Design review of a minibinder against PqqD

The site on coenzyme PQQ synthesis protein D (PqqD) from Microbacteriaceae posed a problem of mixed chemistry. Its strands and adjoining loop set nonpolar side chains beside acidic ones and exposed backbone, so a binder had to cover greasy surface without stranding the polar groups next to it.

Target sequence: MRVADGVGIEVDGDVVYAAPLPDGPIMVLQGVAALIWTVSAGLERGDVAGVVAERTGADVASIRADIDAFLREMLERGLLVED

Starting minibinder, 91 residues: MSEKELKALFRLYRKQGGGEEEFTRFFQNVLREFLERRREEGEEEGEEELLELLKRPPKSKEEFLRRLKKVKDLPEWIREEMEELIERIFQ

The binder's first helix lay across target Glu10, Tyr17 and Leu21, while its second met the target loop at Pro22, Asp23 and Gly24. Each variant was made from the best design so far, called the working design, and compared with it. All structures and interface effects described here were computed, not measured.

K4I replaced binder Lys4, which only grazed target Asp12 and Tyr17 from the first helix. The mutation was predicted to reduce affinity. No reliable pose emerged, and such faint original contacts did not explain the loss.

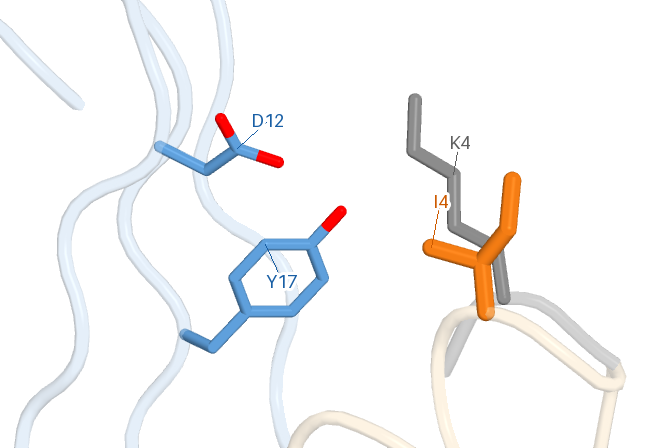
K4I near target Asp12 and Tyr17, with the old side chain gray, the new one orange and target residues blue. Here and below, any dashes link polar atoms that lie close in one sampled model; the text follows the consensus of the predictions, so the two can differ.

L12K and F26Y together changed binder Leu12, which lay against target Gly8, Ile9, Glu10 and Leu21, and binder Phe26, which rested on target Pro22. The predicted outcome was a loss of affinity. The binder's placement became uncertain. Burying a lysine charge may have been costly, but the pair did not separate this from the effect of tyrosine.

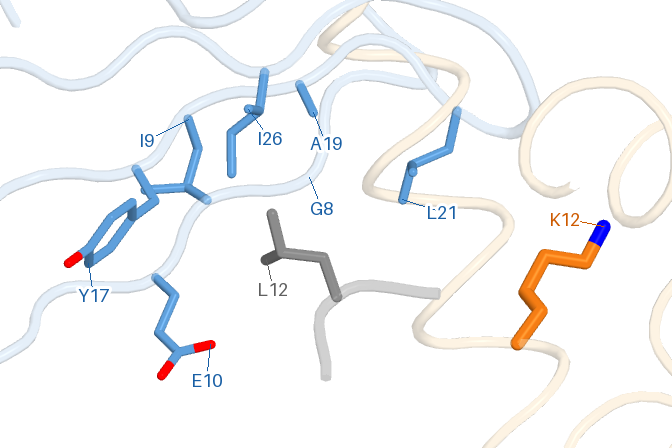
L12K, laid onto the earlier design's pose, near target Gly8, Ile9, Glu10 and Leu21.

N29T altered binder Asn29 in the second helix, which touched target Asp23 and hydrogen-bonded to the backbone of Gly24. This variant was expected to bind more loosely. Its contacts could not be assigned, though threonine's hydroxyl sits closer to the main chain than asparagine's amide and may have fallen short of Gly24.

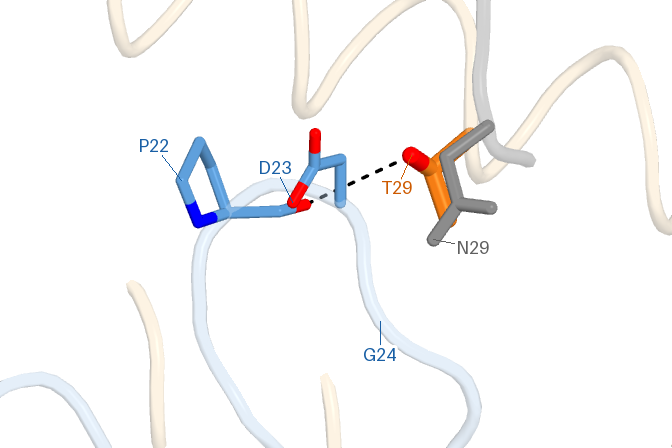
N29T beside target Pro22, Asp23 and Gly24.

L12E and E22K put an acid in place of binder Leu12, between the target's strand and Leu21, and reversed the charge of binder Glu22, which touched target Pro22. On this prediction, the pair would make binding weaker. No dependable complex was obtained. A carboxylate pressed against target Glu10 was a plausible liability, although either mutation could have been responsible.

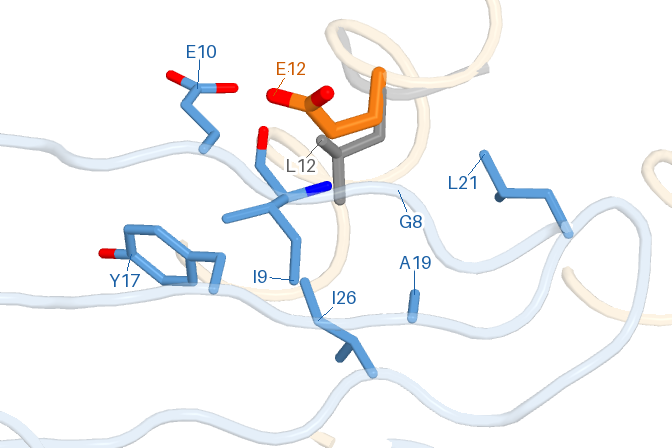
L12E, overlaid on the earlier design's pose, near target Gly8, Ile9, Glu10 and Leu21.

N29R exchanged the binder amide that met target Asp23 and Gly24 for a long cation. Compared with the working design, it was predicted to lower affinity. The pose was unresolved. Despite the nearby acid, arginine may have been too long and flexible to reproduce a close backbone hydrogen bond.

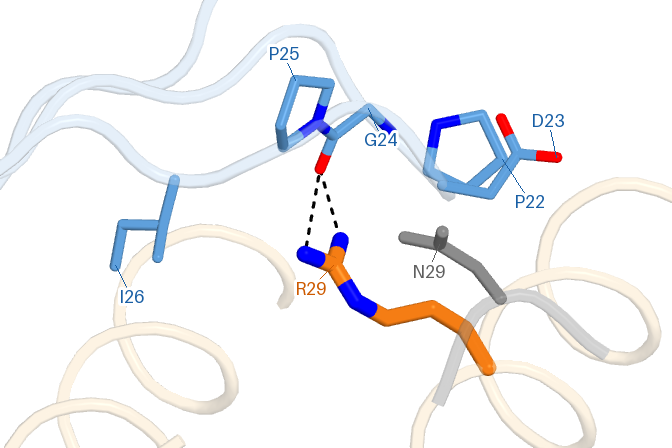
N29R along the target loop from Pro22 to Ile26.

R11F and E22H replaced binder Arg11, which lay against target Glu10 and formed a salt bridge with it, and binder Glu22, beside target Pro22. The computed result was a drop in affinity. The new contacts were uncertain. Phenylalanine could not have kept the salt bridge, a likely cost, but histidine's share remained unknown.

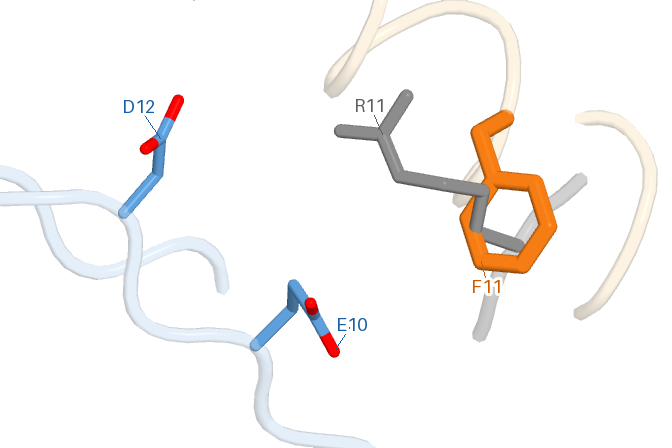
R11F near target Glu10 and Asp12.

F26Y alone added a hydroxyl to the binder ring resting on target Pro22. The variant was modelled as binding less tightly. It had no trustworthy pose, but the hydroxyl may have been shielded from water without finding a partner. This also meant that the earlier paired loss could not be pinned on L12K.

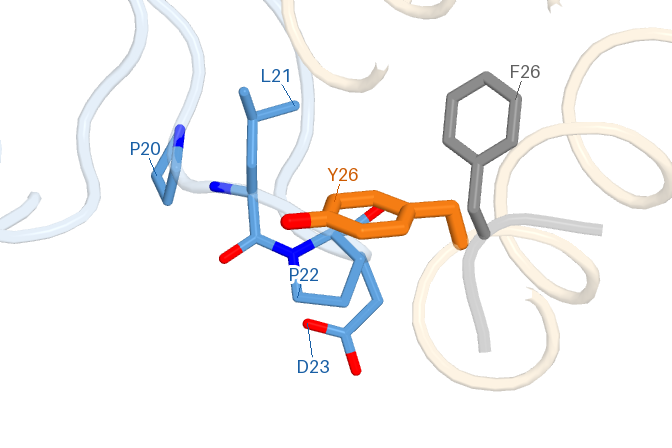
F26Y, superimposed on the earlier design's pose, beside target Pro20, Leu21, Pro22 and Asp23.

L9A shortened binder Leu9, a first-helix residue in light contact with target Ala19, Leu21 and Ile26. By the prediction, this would weaken binding. The binder could not be placed with confidence. Leucine perhaps filled nonpolar space or supported the helices more than its light contacts suggested.

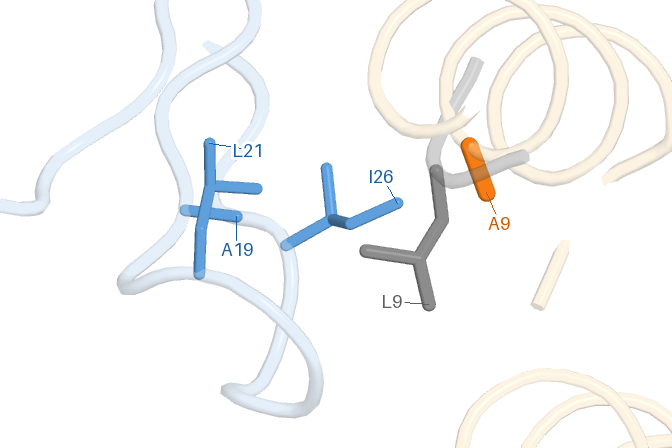
L9A facing target Ala19, Leu21 and Ile26.

R11Y substituted a phenol for the binder arginine paired with target Glu10. It was predicted to reduce affinity for the target. Although the geometry was unsettled, the result suggested that a neutral hydrogen-bond donor was a poor substitute for a positive charge here.

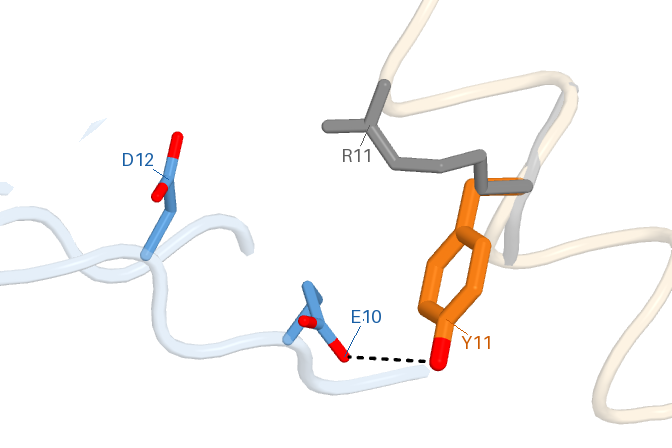
R11Y beside target Glu10 and Asp12.

K15F and E22W placed aromatic rings at binder Lys15, which brushed target Ile9, and binder Glu22, which leaned on target Pro22. The predicted outcome was lower affinity. No credible pose showed where the rings went. Either could have crowded the interface, and their effects were not separable.

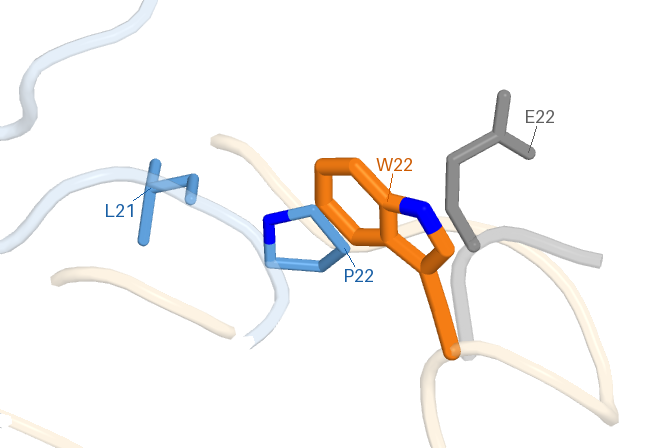
E22W near target Leu21 and Pro22.

E5Y changed binder Glu5, which sat against target Val28 near the start of the first helix. This binder was expected to hold the target more loosely. Its arrangement was uncertain. A ring might seem suited to valine, but the position may have needed a flexible side chain with a solvent-friendly tip.

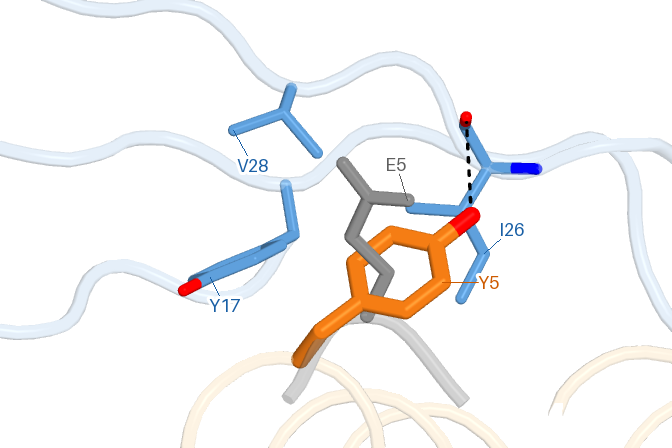
E5Y near target Tyr17, Ile26 and Val28.

R11E reversed the charge on the binder's side of the salt bridge to target Glu10. On this prediction, binding would be weaker. No reliable contacts were available. Repulsion between the acids was plausible, though loss of the cation was the simplest explanation shared with the aromatic replacements.

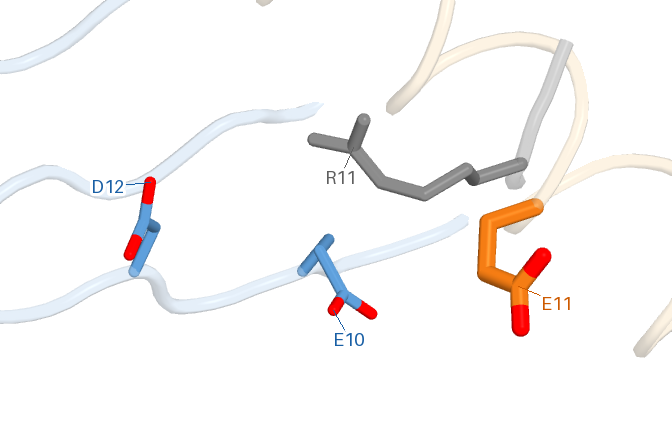
R11E alongside target Glu10 and Asp12.

E5F put a purely nonpolar ring where binder Glu5 met target Val28. Relative to the working design, it was computed to reduce affinity. The pose was again doubtful. Since tyrosine had also fared worse, ring bulk or removal of the carboxylate seemed a likelier cause than tyrosine's hydroxyl.

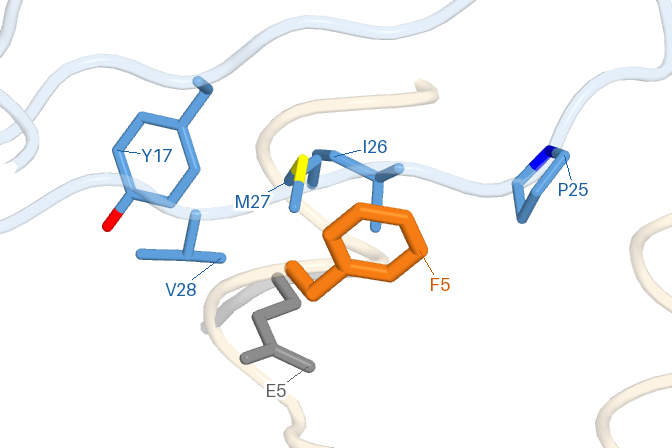
E5F, laid onto the earlier design's pose, near target Tyr17, Ile26 and Val28.

L9W enlarged the binder leucine that skimmed target Ala19, Leu21 and Ile26. A loss of affinity was predicted. The indole's contacts could not be established. Taken with the alanine result, this suggested a space suited to a medium-sized side chain.

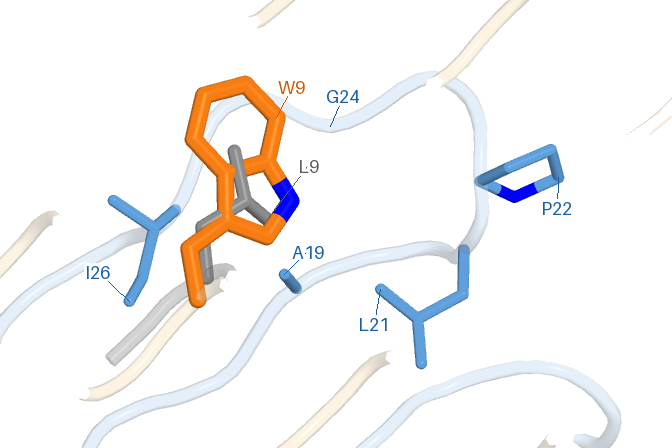
L9W among target Ala19, Leu21, Pro22, Gly24 and Ile26.

R25E changed binder Arg25, which lay over target Pro22 and Asp23 and formed a salt bridge with the latter. The variant was modelled as binding more loosely. It gave no convincing pose, probably in part because an attraction to Asp23 had become a repulsion. The starting sequence remained the working design.

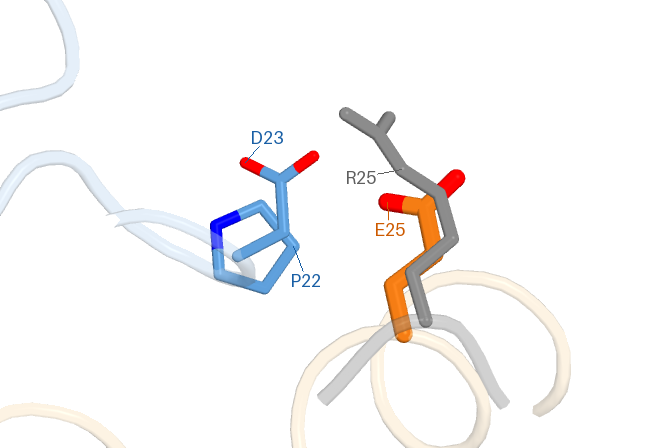
R25E beside target Pro22 and Asp23.

L12I and Q16K changed binder Leu12, set against target Gly8, Ile9, Glu10 and Leu21, and binder Gln16, which also touched Leu21. On this prediction, the pair would make binding stronger, and both were carried forward. Ile12 kept leucine's contacts and added target Tyr17, while Lys16 stayed against Leu21. Elsewhere, binder Lys15 gained a hydrogen bond to the backbone of target Ile9, and binder Tyr13 lost contact with target Pro22. Moving the branch point while staying nonpolar may have seated the helix better on the strand, but neither mutation could be credited alone.

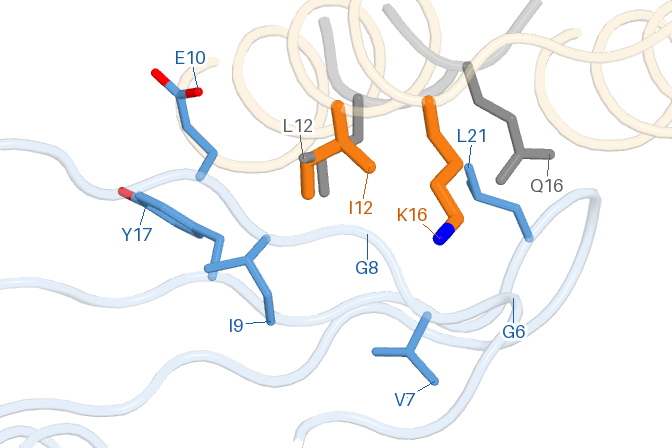
L12I and Q16K with target Gly8, Ile9, Glu10, Tyr17 and Leu21.

A8V enlarged binder Ala8, which in the working design touched target Glu10 and Tyr17. It was predicted to enhance affinity and was kept. Val8 retained both contacts and reached target Ile26. Binder Lys4 also formed a salt bridge with target Asp12, and binder Ile12 traded target Tyr17 for Ala19. The two added methyl groups probably filled a nonpolar gap, with small adjustments along the helix.

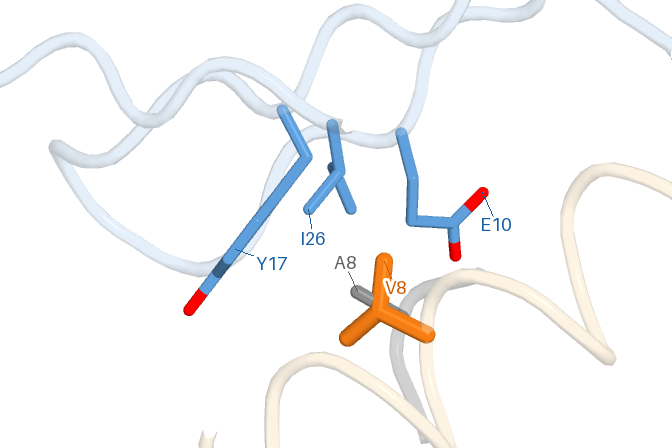
A8V among target Glu10, Tyr17 and Ile26.

N29H replaced binder Asn29, which by then touched target Asp23 but lacked its original hydrogen bond to Gly24. The predicted outcome was a large gain of affinity, and the mutation joined the working design. His29 stayed against Asp23 and restored the bond to the Gly24 backbone. Binder Phe26 regained target Pro22, and binder Ile12 shifted from target Ala19 back to Tyr17. The rigid imidazole may have offered a reach that threonine and arginine did not, although those were tried in the starting sequence.

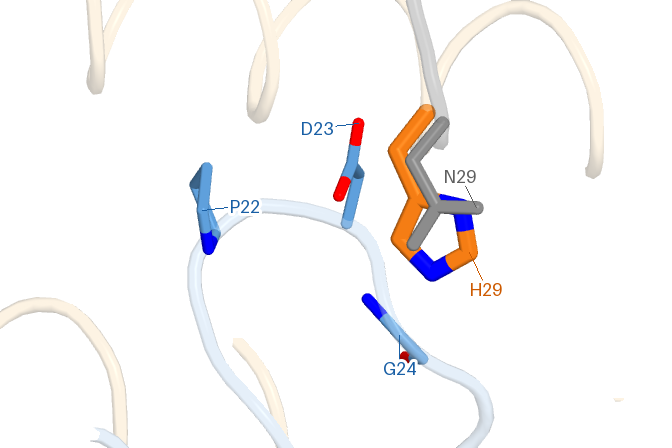
N29H beside target Pro22, Asp23 and Gly24.

K4E reversed the charge of binder Lys4, now in a salt bridge with target Asp12. The variant was expected to bind about as tightly as the working design, and it was not adopted. Glu4 sat close to the like-charged Asp12, so the contacts did not explain the tolerance. Water may have screened the charges. Together with the earlier isoleucine result, this hinted that polarity mattered more here than the sign of the charge.

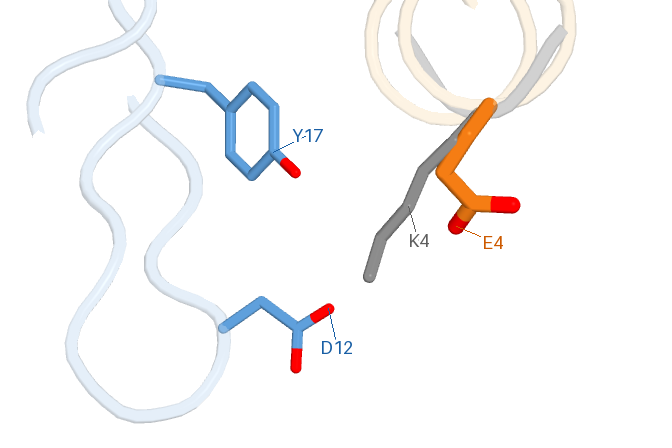
K4E near target Asp12 and Tyr17.

The best design overall carried L12I, Q16K, A8V and N29H. Its predicted binding was far better than that of the starting design, and its interface was modelled with confidence.

Final sequence: MSEKELKVLFRIYRKKGGGEEEFTRFFQHVLREFLERRREEGEEEGEEELLELLKRPPKSKEEFLRRLKKVKDLPEWIREEMEELIERIFQ

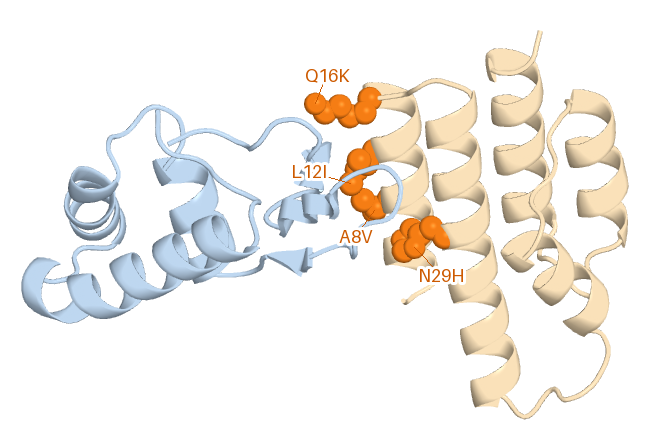
The whole final complex, with the target pale blue, the binder pale orange and side chains that differ from the start as orange spheres.

On the target's strands, the predictions favored compact aliphatic side chains from the first helix: binder Val8 against target Tyr17 and Ile26, and binder Ile12 spanning target Gly8 to Glu10, Tyr17 and Leu21. Ile12 was tested only with Lys16, which also covered Leu21. Binder Leu9 and Glu5 were best left unchanged. At the target loop, the predictions favored binder His29 as a hydrogen-bond partner for the Gly24 backbone and the plain ring of binder Phe26 on Pro22. They also favored cations facing two target acids, with binder Arg11 and Lys15 at Glu10 and binder Arg25 at Asp23, whereas the salt bridge to target Asp12 appeared dispensable.

On the binder, the predictions disfavored acids at positions 11 and 25, aromatic rings at 5, 9 and 11, isoleucine at 4, alanine at 9, tyrosine at 26, and threonine or arginine at 29. Charges at 12, phenylalanine at 15 and replacements of Glu22 were suspect, but were tried only in pairs. None of these disfavored variants had a reliable pose, so the structural reasons for avoiding them remained inferences.